# Exploring a nanobody's interface with ribosomal protein bL17

The target is large ribosomal subunit protein bL17 from Campylobacterales.

Target sequence: MRHKHGYRKLGRTSSHRKALLKNLAIALIEHNKIETGIYKAKELRSYIEKLTTAARVGDFNAHRHVFAYLQNKEATHKLVTEIAPKYAQRNGGYTRIQRTTFRRGDASTLATIEFV

Starting nanobody, numbered sequentially along the chain: EVKLVESGGGLVQPGGSLRLSCAASGFDVSITLIGWYRQTPGKQRDLVADIIGSSIRNYGDSVKGRFTISRDNTKNTVYLQMNSLKPEDTAVYYCARDPLVPGPLSDYWGQGTQVTVSS

Backbone model:
């Protein structure tokens, strides 16, 4: 436990961040493409590609695993039955990030992330 | 150029309604996290509602059931329908494009529109 504050504060921050990532992932699954800050897009890429790899298995356990993260029945179904099967012959690289707003400093840059 | 322009604020009696508009240019609202925030003097901006994708709508606890966020993709505009307004809803309301990204307010935020709820 070597974070800068007490463990309880980290859990609160982590909980807020997990909720945001979950919502962005659901929107990406629904819309196939979303725009967010470039660092959020990169974080979302890690999140969604891990889930997509798990979803490719396609069985009941894959459904339960993906649902544990998304907590959304419709998004889970779509990822497992419609999106992930497109990548059956591929390990990783399911998404692409492209900058959409160019400004000085990477922190202020927006980008799209989309399933390829 | 990215731009957000809020409108629709004003003076309204308790129990009344207002509809705020956030007209966006330079980006596509249909794929972007857009939110309404509000601020009273001396306080931080608080989330009122946000929208992304087809199904994701979030509301602050104090406005659930009274406010509705929506989007018109053909007009590239996001709306906040505010019903059953209370004096506690008095604030400057801001529209924001992905407000979790740090940066100058003018890049991601509109100028704000005042909503005043009083007898």
């Amino acid at each position: 436990m070597r974070h800068k504050h007490g463990y309880r504060k980290l859990g609160r921050t982590s909980s807020h961040r997990k909720a945001l990532l979950k919502n962005l992932a659901i929107a990406l699954i629904e819309h196939n493409k979303i725009e967010t800050g470039i660092y959020k897009a990169k974080e979302l890429r890690s999140y969604i590609e891990k889930l997509t790899t798990a979803a490719r298995v396609g069985d009941f356990n894959a459904h339960r695993h993906v649902f544990a993260y998304l907590q959304n029945k419709e998004a889970t179904h779509k990822l497992v039955t419609e999106i992930a099967p497109k990548y059956a012959q591929r390990n990783g690289g399911y998404t692409r990030i492209q900058r959409t707003t160019f400004r000085r400093g990477d922190a202020s840059t927006l980008a799209t992330i989309e399933f390829v | 150029e990215v731009k957000l322009v809020e409108s629709g604020g004003g003076l309204v009696q308790p129990g009344g309604s207002l509809r705020l508009s956030c007209a966006a240019s330079g980006f596509d609202v249909s794929i972007t996290l857009i939110g309404w925030y509000r601020q009273t003097p001396g306080k931080q901006r608080d989330l009122v509602a946000d929208i992304i994708g087809s199904s994701i709508r979030n509301y602050g606890d104090s406005v659930k059931g009274r406010f509705t966020i929506s989007r018109d993709n053909t007009k590239n505009t996001v709306y906040l329908q505010m019903n059953s307004l209370k004096p506690e809803d008095t604030a400057v309301y801001y529209c924001a494009r992905d407000p979790l990204v740090p940066g100058p307010l003018s890049d991601y935020w509109g100028q704000g529109t005042q909503v005043t709820v009083s007898s």

All structures and binding outcomes here are computed predictions, not measurements.

## Trial 1

Q: True or false: p.Ser30Ile/p.Gly103Thr strengthens the nanobody's binding. In CDR1, Ser30 grazes target His31; in CDR3, Gly103 has no lasting contact.

A: True, predicted binding improves, and this variant becomes the reference, the best design so far. Ile30 rests against target His31, Thr103 stays unengaged, and binder Tyr108 gains a hydrogen bond to target Thr101. The added packing may help, though neither mutation is tested alone.

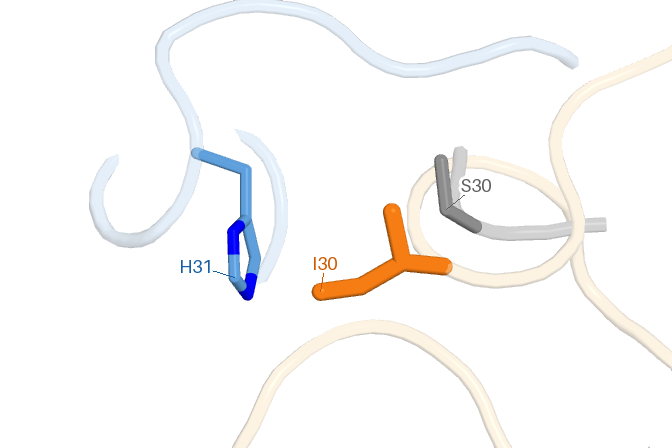
Close-up of p.Ser30Ile beside target His31, with the old side chain gray, the new one orange and target residues blue. Here and below, any dashes link polar atoms that lie close in one sampled model; the description keeps to bonds found in a majority of the models.

## Trial 2

Q: Is p.Ile56Asn harmful or helpful? In CDR2, Ile56 lies against target helix residues Asn23 and Ile26.

A: Harmful, the prediction suggests. Asn56 keeps those neighbours and hydrogen-bonds to the backbone of target Asn23, but the pose shifts and binder Ser55 loses its hydrogen bonds to target Glu30. That loss may outweigh the new bond.

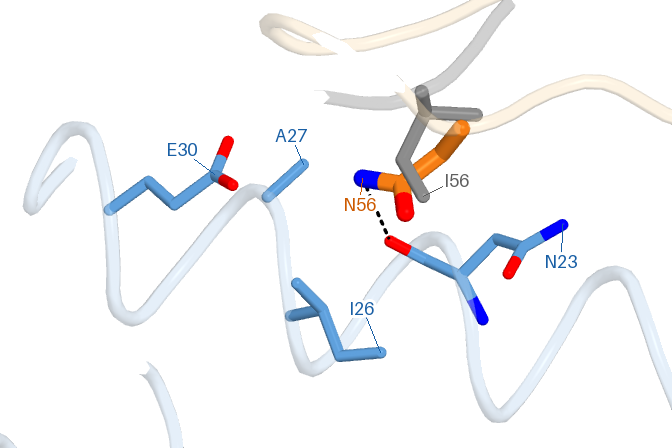
Mutation p.Ile56Asn with target Asn23, Ile26, Ala27 and Glu30.

## Trial 3

Q: Ser54 hydrogen-bonds to target Glu30 and His31. Imagine changing the reference only by p.Ser54Leu. How would affinity compare?

A: Predicted affinity is lower. Leucine keeps the backbone bonds and leans on both residues, but loses the side-chain bond to target His31. A small polar residue probably suits this polar spot better.

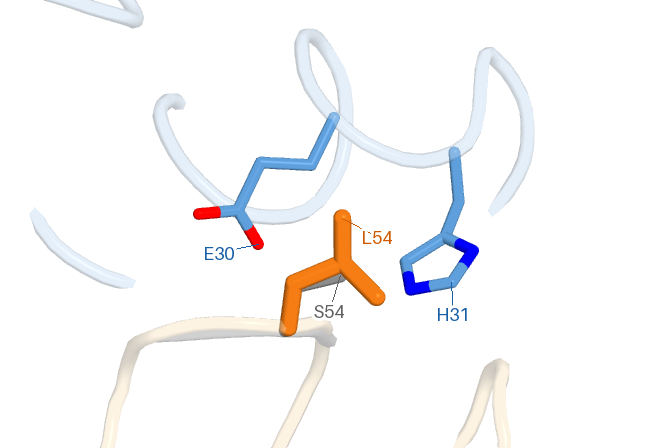
Mutation p.Ser54Leu beside target Glu30 and His31.

## Trial 4

Q: Will p.Ile30Gly/p.Leu100Gly let the binder engage more strongly? Ile30 touches target His31, and Leu100 meets target Ser108.

A: No, less strongly in the model. Gly30 lets go, Gly100 only brushes target Lys40, and the pose shifts. Glycines remove packing surface and may also loosen both loops.

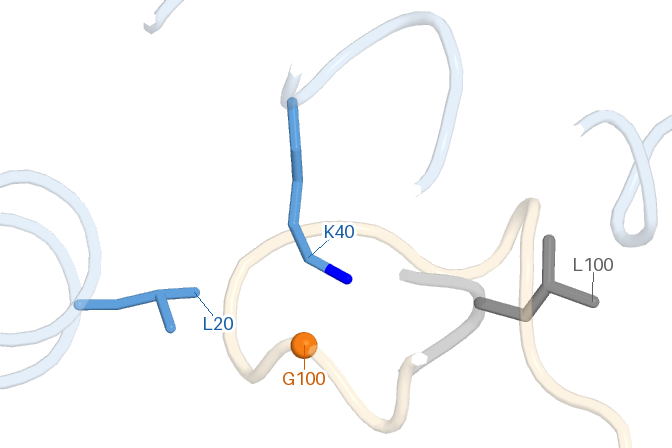
Mutation p.Leu100Gly near target Leu20 and Lys40, with the old binder laid onto the new pose.

## Trial 5

Q: Would p.Thr32Asp/p.Val101Asp make the binder better? Thr32 hydrogen-bonds to target Glu35, while Val101 has no stable partner in the reference.

A: Probably not; the prediction is far worse, with no reliable binding arrangement. Repulsion between Asp32 and target Glu35 is plausible, but Asp101 could also contribute.

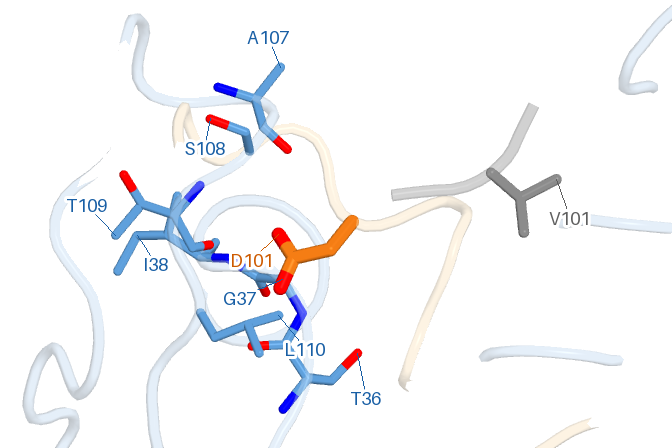
Mutation p.Val101Asp near target Thr36, Ser108 and Leu110, with the variant laid onto the earlier pose.

## Trial 6

Q: True or false: p.Ser54Tyr/p.Pro99Lys strengthens binding. Ser54 bonds to target Glu30 and His31; Pro99 makes no consistent contact.

A: False; predicted binding gets much weaker, and the nanobody's placement becomes uncertain. Tyrosine may crowd CDR2, while replacing proline may reshape CDR3.

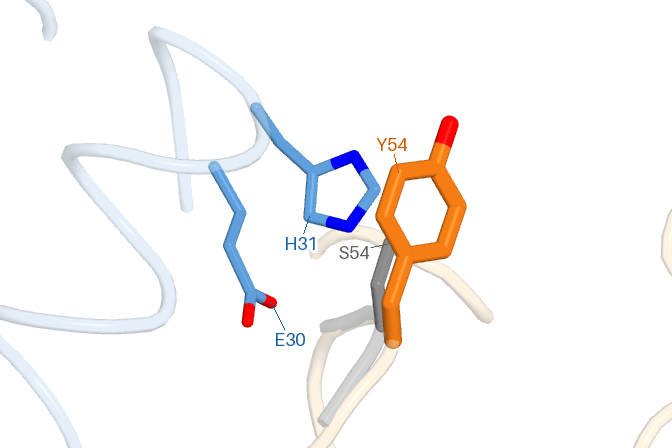
Mutation p.Ser54Tyr beside target Glu30 and His31.

## Trial 7

Q: Is p.Leu33Phe/p.Pro99Tyr harmful or helpful? Leu33 skims target Leu20 and Glu35, and Pro99 lacks a regular partner.

A: Harmful, according to the model. Phe33 presses against target Leu20, and Tyr99 both touches and hydrogen-bonds to target Arg12. These added contacts do not explain the decline.

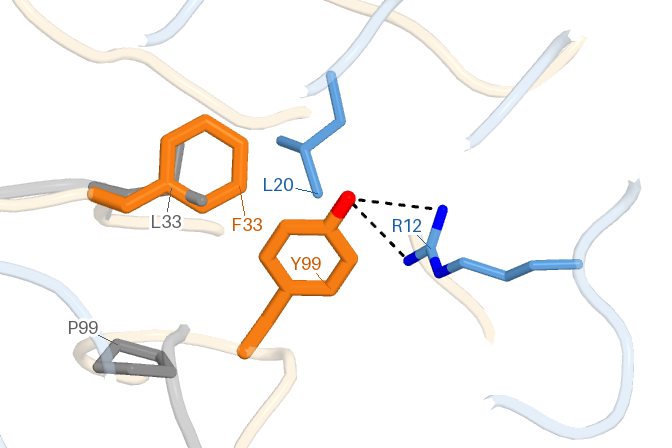
Mutations p.Leu33Phe/p.Pro99Tyr with target Arg12 and Leu20, the old binder overlaid on the new pose.

## Trial 8

Q: Ile31 lies along target Lys33 and Ile34, pairing backbones with target Glu35; binder Asn58 grazes target Asn23. Imagine introducing p.Ile31Glu/p.Asn58Asp. How would affinity compare?

A: Expected affinity is far lower, and no convincing pose emerges. An acid near target Glu35 could disrupt the backbone pairing, although the mutations' effects cannot be separated.

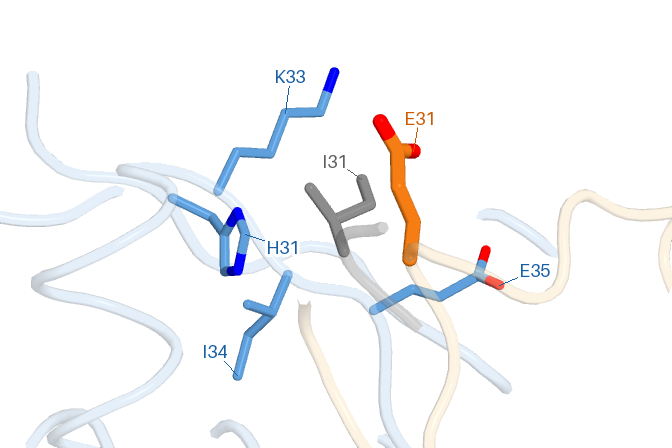
Mutation p.Ile31Glu with target His31, Lys33, Ile34 and Glu35.

## Trial 9

Q: Will p.Ser55Gly let the binder engage more strongly? Ser55 hydrogen-bonds to target Glu30 through both backbone and side chain.

A: No, far less strongly in the prediction, which finds no dependable pose. Glycine removes the hydroxyl and adds flexibility, either of which might unsettle CDR2.

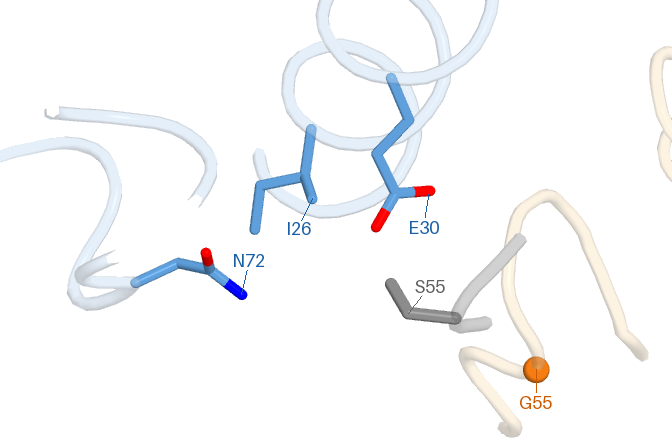
Mutation p.Ser55Gly with target Ile26, Glu30 and Asn72.

## Trial 10

Q: Would p.Ile31Val/p.Thr32Ala make the binder better? Ile31 contacts the target strand from Lys33 to Glu35, and Thr32 hydrogen-bonds to that glutamate.

A: Probably not; modelled binding looks far worse, with no trustworthy placement. Trimming these side chains sacrifices hydrophobic surface and a hydroxyl, suggesting this stretch needs a close fit.

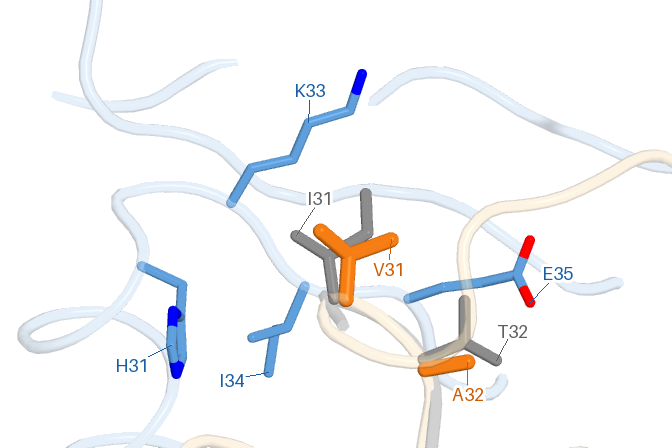
Mutations p.Ile31Val/p.Thr32Ala with target His31, Lys33, Ile34 and Glu35.

## Trial 11

Q: True or false: p.Gly53Ala/p.Asp98Trp strengthens binding. Gly53 lightly touches target Ala27, Glu30 and His31; Asp98 forms a salt bridge with target Lys40.

A: False; computed binding weakens. Ala53 meets target Ala27, and Trp98 spreads across target Leu20, Thr36, Gly37, Lys40 and Leu110. However, the salt bridge disappears, the pose shifts, and binder Ile31 and Ile52 leave target Ile34. Extra bulk apparently cannot repay those losses.

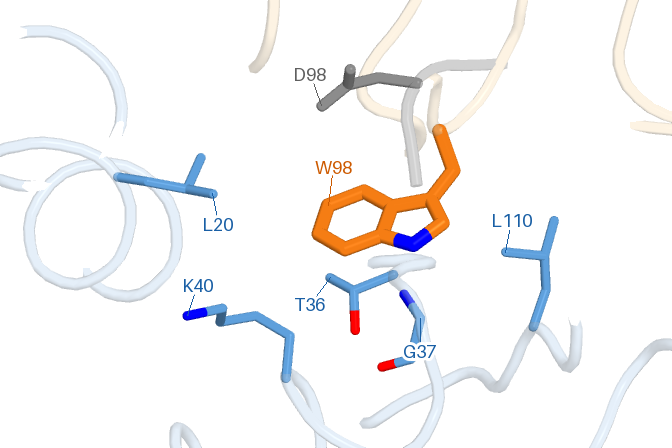
Mutation p.Asp98Trp among target Leu20, Thr36, Gly37, Lys40 and Leu110.

## Trial 12

Q: Is p.Ser54Ile/p.Ile56Val harmful or helpful? Ser54 bonds to target Glu30 and His31, while Ile56 sits against target Asn23 and Ile26.

A: Harmful, by prediction. Val56 keeps its neighbours and adds target Ala27, but Ile54 makes no hydrogen bond to target His31. Losing serine may be the cost, as in trial 3, though valine is not tested separately.

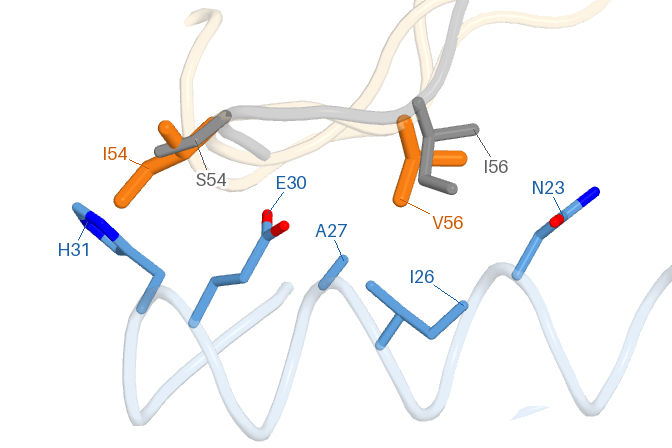
Mutations p.Ser54Ile/p.Ile56Val with target Asn23, Ile26, Ala27, Glu30 and His31.

## Trial 13

Q: Ile56 touches target Asn23 and Ile26, and Leu100 touches target Ser108. Imagine a version differing only by p.Ile56Asn/p.Leu100Tyr. How would affinity compare?

A: Predicted affinity is higher, and both mutations enter the reference. In a shifted pose, Asn56 keeps the same neighbours, while Tyr100 nestles against target His16, Leu20 and Lys40 and hydrogen-bonds to the histidine. Because Asn56 alone is unfavorable in trial 2, tyrosine likely drives the gain, offering a broad ring with a polar tip.

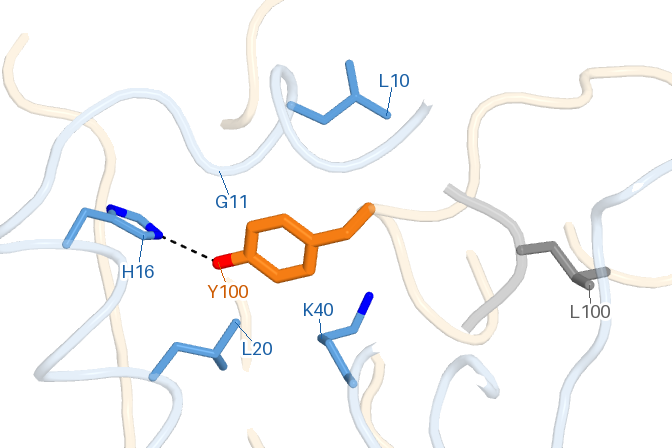
Mutation p.Leu100Tyr with target His16, Leu20 and Lys40, the old binder overlaid on the new pose.

## Trial 14

Q: Will p.Ile52Gln/p.Arg97Tyr let the binder engage more strongly? Ile52 sits among target Asn23, Leu24, Ala27 and Ile34. Arg97 forms a salt bridge with target Glu35 and touches target Leu110.

A: No, much less strongly in the model, which leaves the pose unresolved. Putting an amide into a largely hydrophobic patch and removing a charge pair could both hurt.

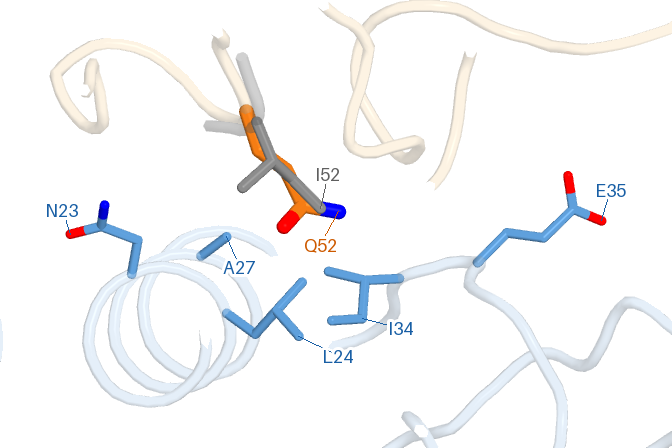
Mutation p.Ile52Gln among target Asn23, Leu24, Ala27 and Ile34.

## Trial 15

Q: Would p.Arg57Thr make the binder better? In CDR2, Arg57 makes only glancing contact with target Asn23.

A: Probably, yes; predicted binding improves, and Thr57 joins the reference. Its backbone hydrogen-bonds to target Asn23. The shorter, branched side chain may help by holding the main chain in a suitable shape.

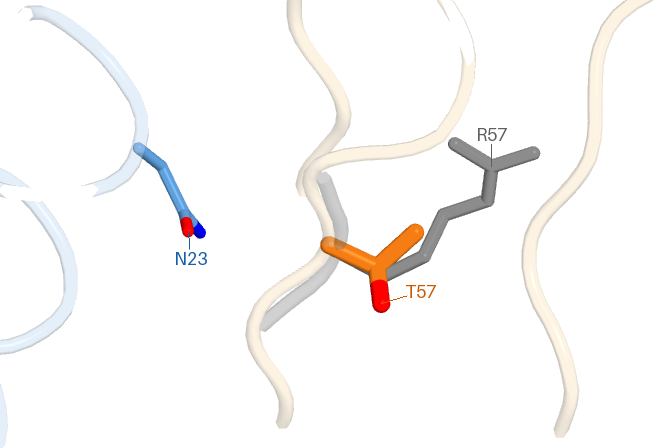
Mutation p.Arg57Thr beside target Asn23.

## Trial 16

Q: True or false: p.Arg97Asn/p.Val101His strengthens binding. Arg97 pairs with target Glu35 and lies against target Leu110; Val101 contacts target Ser108.

A: False; predicted binding gets far weaker. Asn97 loses the salt bridge and scarcely reaches target Leu110, His101 meets target Tyr39, and binder Thr32 releases target Glu35. Together with trial 14, this suggests Arg97 matters, though neither trial isolates it.

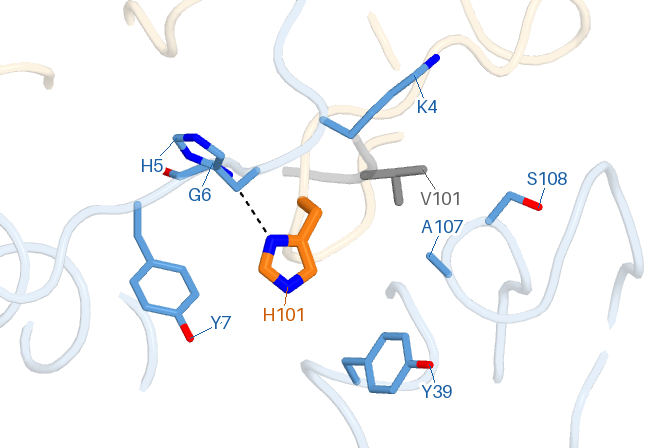
Mutation p.Val101His with target Tyr7, Tyr39, Ala107 and Ser108.

## Trial 17

Q: Is p.Pro99Lys harmful or helpful? In this reference, Pro99 just brushes target Leu10.

A: Very harmful, the model suggests. Lys99 finds no lasting partner, binder Tyr100 loses its bond to target His16 and contact with target Leu20, and binder Tyr108 loses packing against target Thr101. Proline probably braces CDR3, positioning other residues to bind.

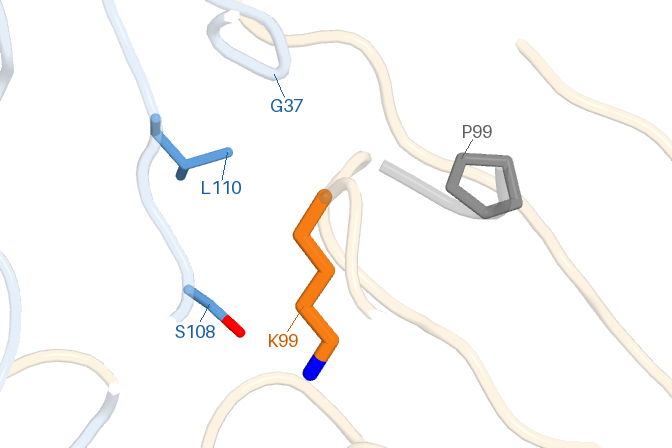
Mutation p.Pro99Lys with target Gly37, Ser108 and Leu110, the old binder overlaid on the new pose.

## Trial 18

Q: Asp107 forms a salt bridge with target Arg103. Tyr108 hydrogen-bonds to target Thr101 and the Ser108 backbone, and touches target Leu110. Imagine introducing p.Asp107Ser/p.Tyr108Phe. How would affinity compare?

A: Predicted affinity is roughly unchanged, so the reference stays. The salt bridge and hydrogen bonds vanish, while Phe108 still rests against target Thr101 and Leu110. Those polar links appear dispensable, perhaps because water satisfies the same groups about as well.

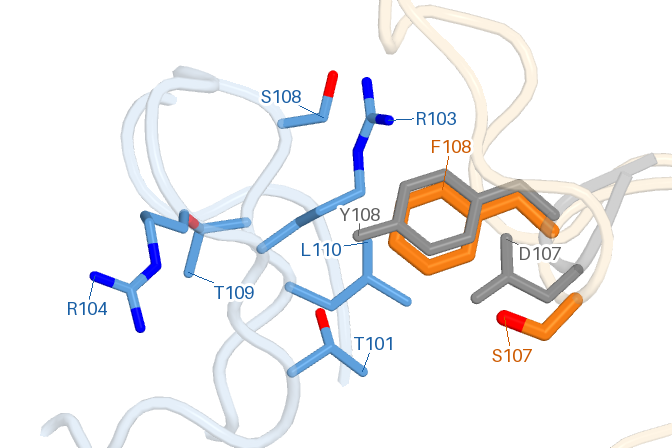
Mutations p.Asp107Ser/p.Tyr108Phe with target Thr101, Arg103, Ser108 and Leu110.

## The resulting design

The best design comes from trial 15 and carries p.Ser30Ile/p.Ile56Asn/p.Arg57Thr/p.Leu100Tyr/p.Gly103Thr. Its predicted binding is far better than the starting nanobody's, with a confidently modelled interface.

Final sequence: EVKLVESGGGLVQPGGSLRLSCAASGFDVIITLIGWYRQTPGKQRDLVADIIGSSNTNYGDSVKGRFTISRDNTKNTVYLQMNSLKPEDTAVYYCARDPYVPTPLSDYWGQGTQVTVSS

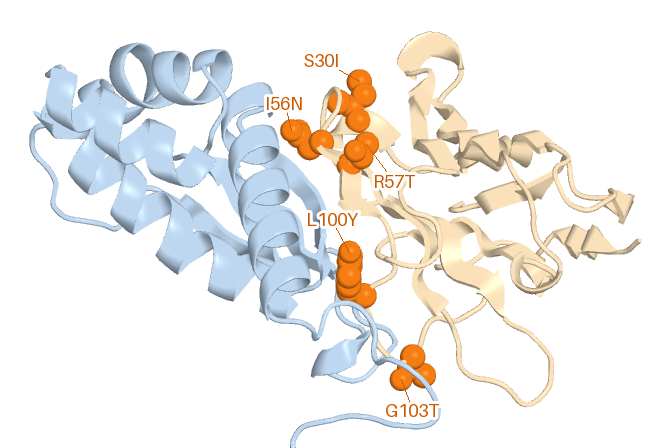
The whole final complex, with the target pale blue, the binder pale orange and side chains that differ from the start as orange spheres.

## What bL17 wants from a binder

In CDR1, the predictions favor hydrophobic Ile30, Ile31 and Leu33, with backbone pairing to target Glu35. Binder Thr32 and Arg97 offer that same glutamate a hydroxyl and a positive charge.

In CDR2, they favor hydrophobic Ile52 against target Leu24, Ala27 and Ile34, small polar serines at binder positions 54 and 55, and Thr57 with its backbone bonded to target Asn23.

In CDR3, they favor acidic Asp98 opposite target Lys40, rigid Pro99, and aromatic Tyr100 reaching target His16 and Leu20. The charge of binder Asp107 and the hydroxyl of Tyr108 seem optional.

The predictions argue against bulk at binder position 54, glycine at 55 and lysine at 99. Less certainly, since the evidence comes from paired mutations, they also discourage acidic or smaller residues at 31 and 32, and removing the charges at 97 and 98.